A tryptophan on a helix, with a pair of arginines in the loop just beyond it, is the most distinctive residue of this site on FAD assembly factor SdhE from a Gammaproteobacteria bacterium. The binder is a nanobody. All structures and outcomes here come from computation, and no affinity has been measured.

Target sequence: MLNELEKKILWQCRRGLWELDAILIPFVEKCFSSLDDSEITQFRELLSYEDIELFDILVNKKEFEDKALGSMVAKIIEFQNSSLGVKN

Starting nanobody: QVQLVESGGGLVQAGGSLRLSCAASGSISNILNQGWYRQAPGKQRELVATILDDGTTNYADSVKGRFTISRDNAKNTVYLQMNSLKPEDTAVYYCRHLIYYDDRAKDYWGQGTQVTVSS

Backbone model:
Amino acid sequence: MLNELEKKILWQCRRGLWELDAILIPFVEKCFSSLDDSEITQFRELLSYEDIELFDILVNKKEFEDKALGSMVAKIIEFQNSSLGVKN
Amino acid sequence: QVQLVESGGGLVQAGGSLRLSCAASGSISNILNQGWYRQAPGKQRELVATILDDGTTNYADSVKGRFTISRDNAKNTVYLQMNSLKPEDTAVYYCRHLIYYDDRAKDYWGQGTQVTVSS
Repeated sequence: MLNELEKKILWQCRRGLWELDAILIPFVEKCFSSLDDSEITQFRELLSYEDIELFDILVNKKEFEDKALGSMVAKIIEFQNSSLGVKN
Repeated sequence: QVQLVESGGGLVQAGGSLRLSCAASGSISNILNQGWYRQAPGKQRELVATILDDGTTNYADSVKGRFTISRDNAKNTVYLQMNSLKPEDTAVYYCRHLIYYDDRAKDYWGQGTQVTVSS
């Protein structure tokens, strides 16, 4: 059973764009419990961006200049790469 | 279905203060986060402050310590208190709500309110 915060974050991840949902939802399901409070705040702040901006950052992997959020972006991308390489 | 109306913008001298308000009307349930963005002429729209449904706030580094986001749920209104204003704060300020509606997170934006800070 998901906790209230995790449910709200999954709601925030459901953008209705296949490419974004396929990145964001597995990241939460697999990594949320390992994020500290600061990282959770950074993740929710990143999810506050518009869909077109998130698509450019996470799908097209365009340069993102926000230092505070840049480490969260890198963590999501690293998970995505790791998940593709480790399929059990 | 959700309409956001900003108010409180205007012209102010550097060092002054303004308080922006964002009143929401319509069907306003399942709010995920609320925030303020700004766009200066010729620049990209940037995040200024957010407040999550649990009350957690975050601020852009450029406004941290000077701006305060708050919420009055009884009035369905979000505020941005802007103190120690600088000319670089000059921009159109937009209210944004991210709401879970129709099985997805959707953005709702206000029309924008102009803030002009003169030296």

Positions run sequentially along each chain, without an antibody numbering scheme. Each mutant is made from the best design so far, called the parent sequence, and compared with it.

Problem: What happens when the nanobody takes L to F at position 52, in CDR2, and D to I at position 103, in CDR3?

Solution: Predicted affinity rises, and both substitutions are kept. The starting design has no reliable placement on the target, whereas F52 now rests against target R44 and E45, and I103 grazes target W11. An aromatic ring may suit the carbon stems of those charged side chains, but this mutant cannot apportion the credit.

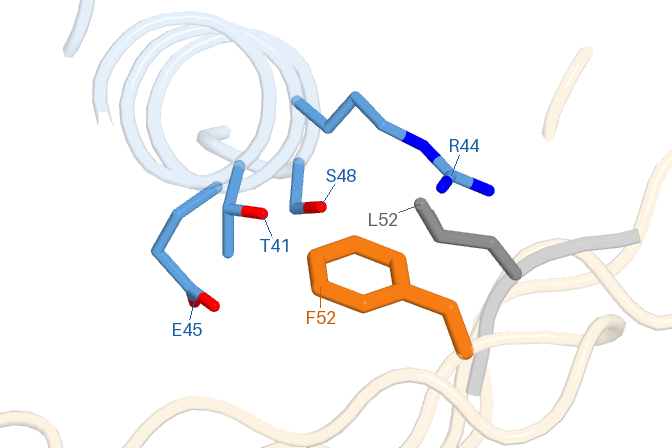
L to F at position 52, with the old side chain gray, the new one orange, and target T41, R44, E45 and S48 blue. Dashes in these pictures mark polar contacts in a single prediction; only those that persist from model to model count as bonds in the text.

Problem: How do L to I at position 32, in CDR1, and L to A at position 98, in CDR3, fare together?

Solution: Computed binding goes up, giving a new parent sequence. Position 32 moves from target W11 and Q12 to S48, while A98 only brushes S48, where L98 was packed. Binder N33 and Y37 gain hydrogen bonds to target E45 and Y49, respectively. Trimming position 98 may let the surfaces settle together, though neither substitution is tested alone.

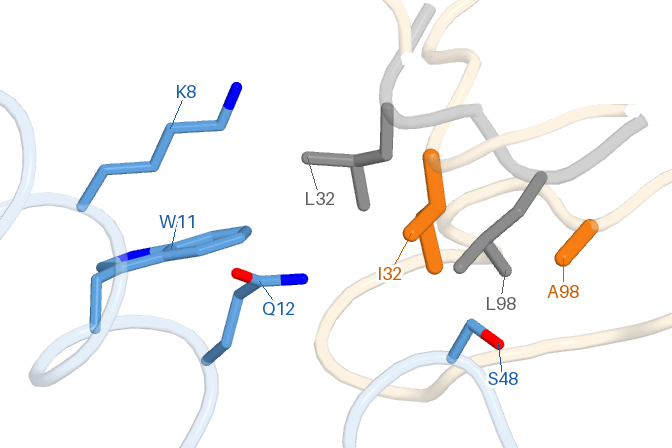
L to I at position 32 and L to A at position 98, with target K8, W11, Q12 and S48.

Problem: What does D to A at position 107, in CDR3, do?

Solution: It is favored by the calculation and carried forward. D107 hydrogen-bonds to target E50 through its backbone but also places a negative charge beside that glutamate. Alanine keeps the bond and the packing, so relief of repulsion is the likely benefit. Binder Q44 also gains a hydrogen bond to the backbone of target E65.

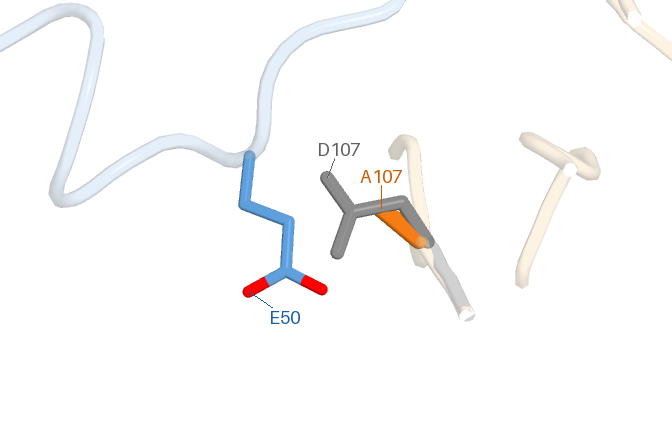
D to A at position 107, beside target E50.

Problem: What follows from F to L at position 52 with Y to R at position 100, in CDR3?

Solution: Predicted affinity falls sharply, and the parent sequence stays. L52 keeps contact with target R44 but loses E45. Y100 lies against target W11 and Q12; arginine hydrogen-bonds to the backbone there but brings its positive charge close to target R15, which may repel it. Binder Y37 also loses its bonds to target E45 and Y49.

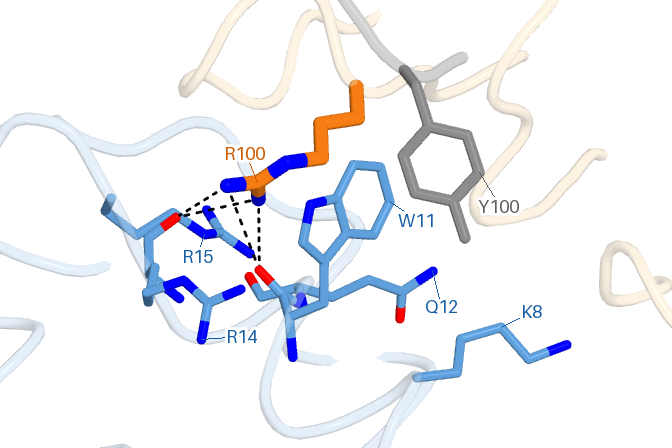
Y to R at position 100, with target W11, Q12, R14 and R15.

Problem: How does CDR2 respond to T to Y at position 50 and D to E at position 54?

Solution: Computed binding goes down steeply, so neither is kept. T50 hydrogen-bonds to target E45, while tyrosine packs there and bonds to the backbone of target T41 instead. E54 forms salt bridges with target K8 and R44, but binder D53 loses its bridge to R44. The larger side chains may disturb a close fit despite making new contacts.

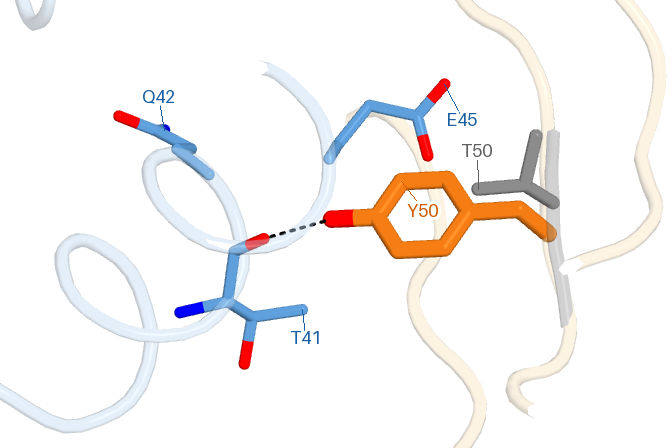
T to Y at position 50, with target T41, Q42 and E45.

Problem: What does F to L at position 52 do by itself?

Solution: Predicted affinity is lower, and F52 stays. Leucine again reaches target R44 without E45, and binder Y37 and T56 lose hydrogen bonds to this helix, suggesting that the broader ring helps seat the nanobody. The drop is smaller than when R100 accompanies it, which implies that the arginine adds its own penalty.

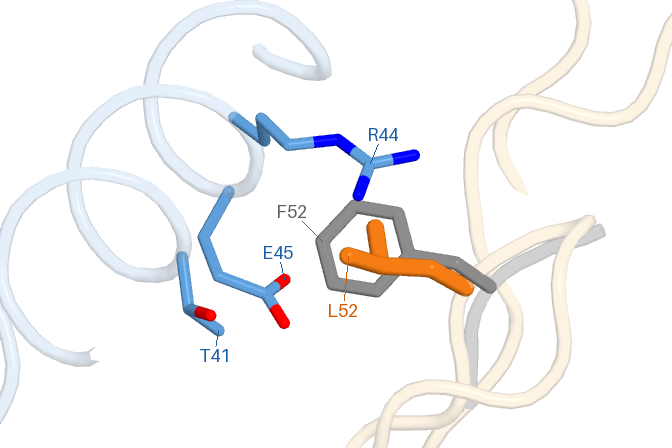
F to L at position 52, with target T41, R44 and E45.

Problem: What is the effect of T to V at position 56, in CDR2?

Solution: Computed binding is about the same, and the parent sequence is retained. Valine has threonine's shape without its hydroxyl, so a hydrogen bond to target R44 gives way to light contact with T41 and R44. That bond appears to contribute little.

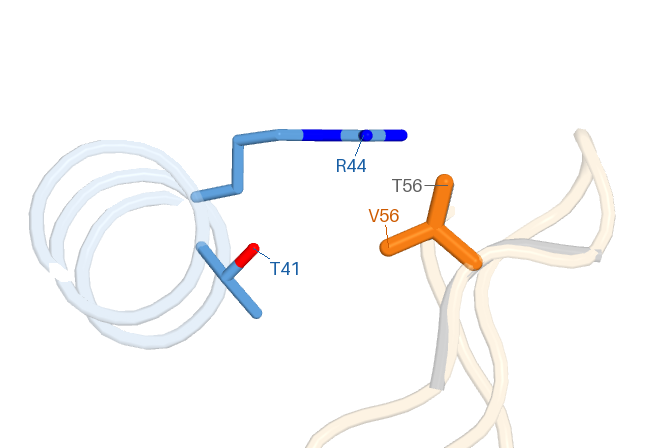
T to V at position 56, with target T41 and R44.

Problem: How does T to K at position 50 fare?

Solution: It is strongly disfavored by the calculation and is dropped. T50 packs against target E45 and hydrogen-bonds to it, but with lysine the nanobody cannot be placed with confidence. Opposite charges might seem a natural match, yet the long side chain probably lacks room.

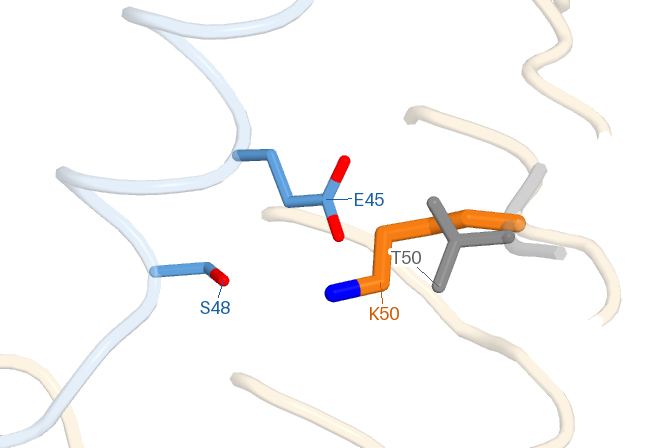
T to K at position 50, with target E45 and S48.

Problem: What comes of R to Y at position 104, in CDR3?

Solution: Predicted affinity holds roughly steady, and R104 remains. Arginine makes a salt bridge with target D51 and a hydrogen bond to the backbone of target R15, whereas tyrosine merely skims G16 and D51. Those polar contacts may be worth little more than the contacts with water they replace.

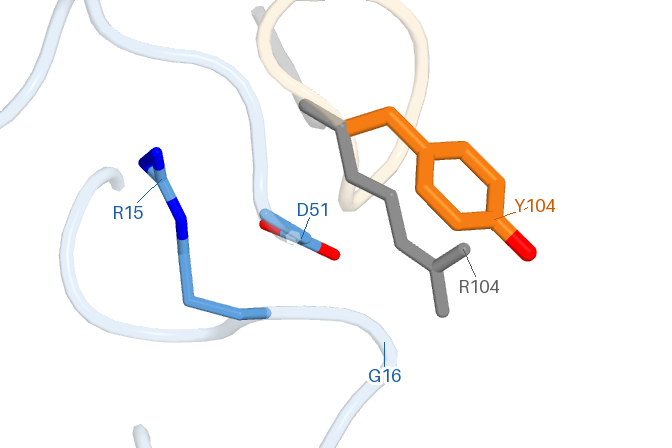
R to Y at position 104, with target R15, G16 and D51.

Problem: What about D to E at position 53 with N to R at position 58, both in CDR2?

Solution: Computed binding goes down, and the pair is set aside. E53 preserves the salt bridges to target K8 and R44. R58 exchanges a hydrogen bond to target E45 for a salt bridge and spreads onto Q42 and L69, while binder L47 loses its backbone bond to target D66. Extra length may shift the fit, but the contacts do not single out a cause.

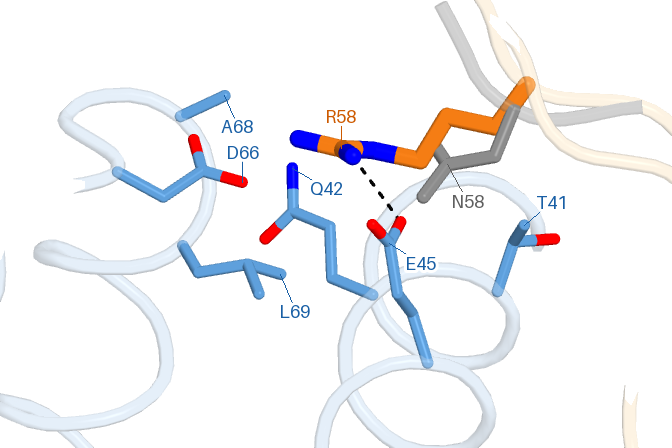
N to R at position 58, with target T41, Q42, E45, D66 and L69.

Problem: What does A to S at position 105, in CDR3, bring?

Solution: Predicted affinity is essentially unchanged, so alanine stays. Serine keeps the packing against target S48 and adds a hydrogen bond to the backbone of target L47. The bond may only repay the cost of taking water away from the hydroxyl.

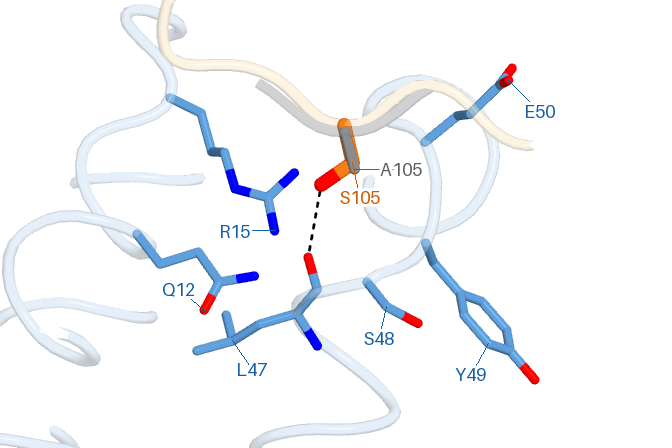
A to S at position 105, with target L47, S48, Y49 and E50.

Problem: What happens with I to L at position 99, in CDR3?

Solution: Predicted affinity is higher, and this mutant becomes the parent sequence. Neither side chain has a lasting contact with the target. Binder Y100 gains hydrogen bonds to the backbone of target W11 and R14, and binder I32 reaches target L47, although binder Y37 and Q44 lose hydrogen bonds. The effect is presumably indirect, perhaps through the shape of the loop.

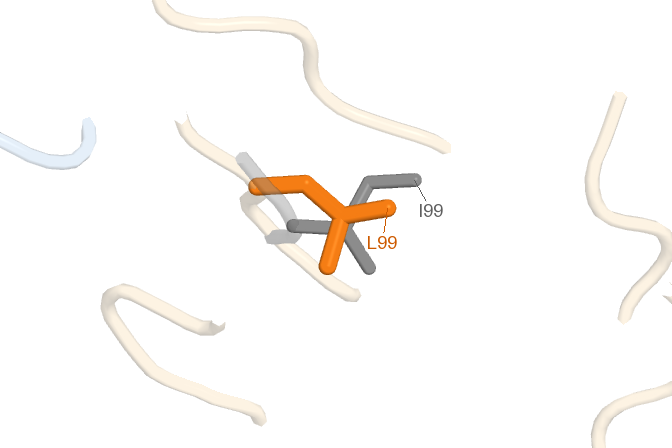
I to L at position 99, with no target residue near enough to be drawn.

Problem: How does CDR1 respond to N to I at position 30 and I to Q at position 32?

Solution: Predicted affinity is much lower, and both are discarded. Position 30 makes no consistent target contact either way, while Q32 keeps target S48 but loses L47. Binder N58 and Y100 also lose hydrogen bonds, though N33 and Y37 gain some. Lost nonpolar packing at position 32 may matter, but an effect of position 30 on the loop cannot be excluded.

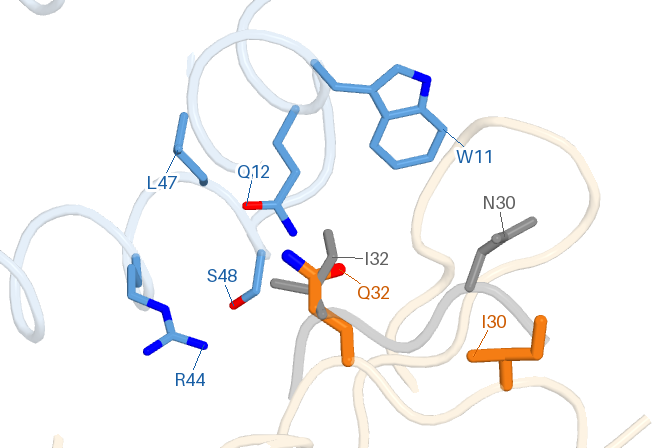
I to Q at position 32 and N to I at position 30, with target W11, Q12, R44, L47 and S48.

Problem: What is the result of T to H at position 50?

Solution: Computed binding goes down a long way, and T50 is kept. Histidine still lies against target E45 but lacks threonine's hydrogen bond, and binder N33 and L47 lose their contacts with E45 too. Together with the tyrosine and lysine mutants, this suggests a tight space suited to a small hydroxyl-bearing residue.

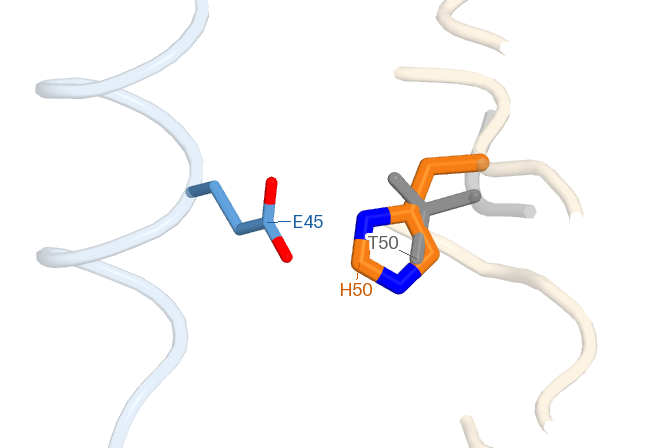
T to H at position 50, beside target E45.

Problem: What follows from D to L at position 54 with A to D at position 98?

Solution: The pair is heavily disfavored by the calculation and is not adopted. In the parent sequence, D54 forms a salt bridge with target R44 and A98 sits against target S48; the mutant has no dependable pose to compare. Removing the bridge, burying a charge at position 98, or both could be responsible.

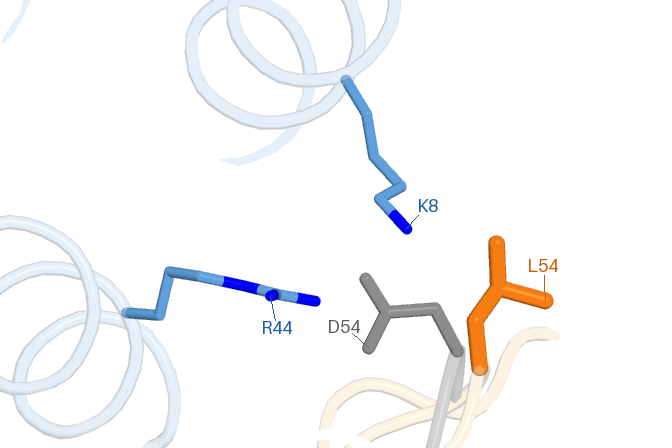
D to L at position 54, laid onto the pose of the parent sequence, with target K8 and R44.

Problem: How does R to L at position 104 fare?

Solution: Computed binding stays about level, and the parent sequence stands. In this background R104 only grazes target G16 and D51, and leucine just brushes D51. As with tyrosine, the side chain here seems to matter little.

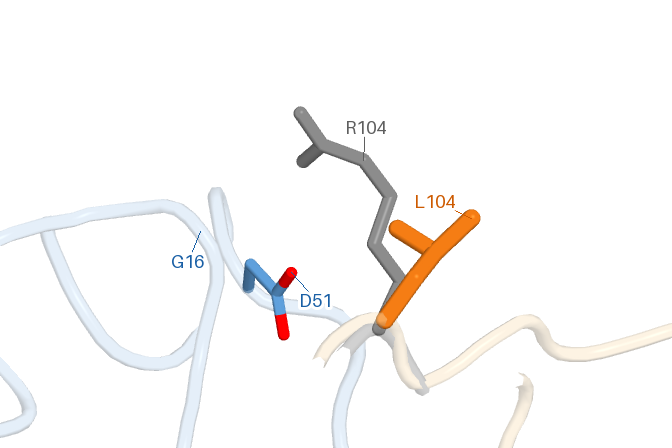
R to L at position 104, with target G16 and D51.

The best design overall carries L to I at position 32, L to F at position 52, L to A at position 98, I to L at position 99, D to I at position 103 and D to A at position 107. Its predicted affinity is far higher than that of the start, and its interface is modelled with confidence.

Final nanobody: QVQLVESGGGLVQAGGSLRLSCAASGSISNIINQGWYRQAPGKQRELVATIFDDGTTNYADSVKGRFTISRDNAKNTVYLQMNSLKPEDTAVYYCRHALYYDIRAKAYWGQGTQVTVSS

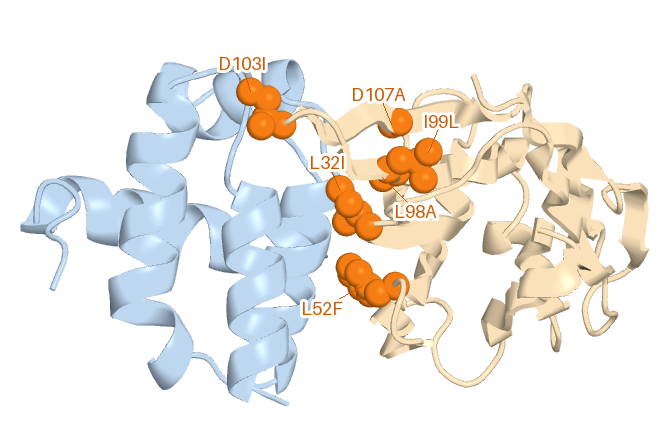
The whole final complex, with the target pale blue, the binder pale orange and the side chains that differ from the start as orange spheres.

The predictions favor a binder that fits closely around target R44, E45 and S48. On the nanobody, that means a small, hydrogen-bonding T50 and an aromatic F52, with N33 and N58 also bonding to target E45 and acidic D53 and D54 facing the basic patch of target K8 and R44. Nonpolar I32 and small A98 cover target S48, though both are tested only in paired substitutions.

In CDR3, the calculation favors Y100 against target W11 and Q12, leucine next door at position 99, and an uncharged A107 beside target E50. Binder I103 lies along target R14 to G16, binder R96 bonds to target S48, and binder K106 pairs with target E50. Binder positions 56, 104 and 105 tolerate the substitutions tried. The predictions argue against bulk at position 50, leucine in place of the ring at position 52, and like charges near target E50 or R15, and they give no assurance that an added hydrogen bond or salt bridge will help.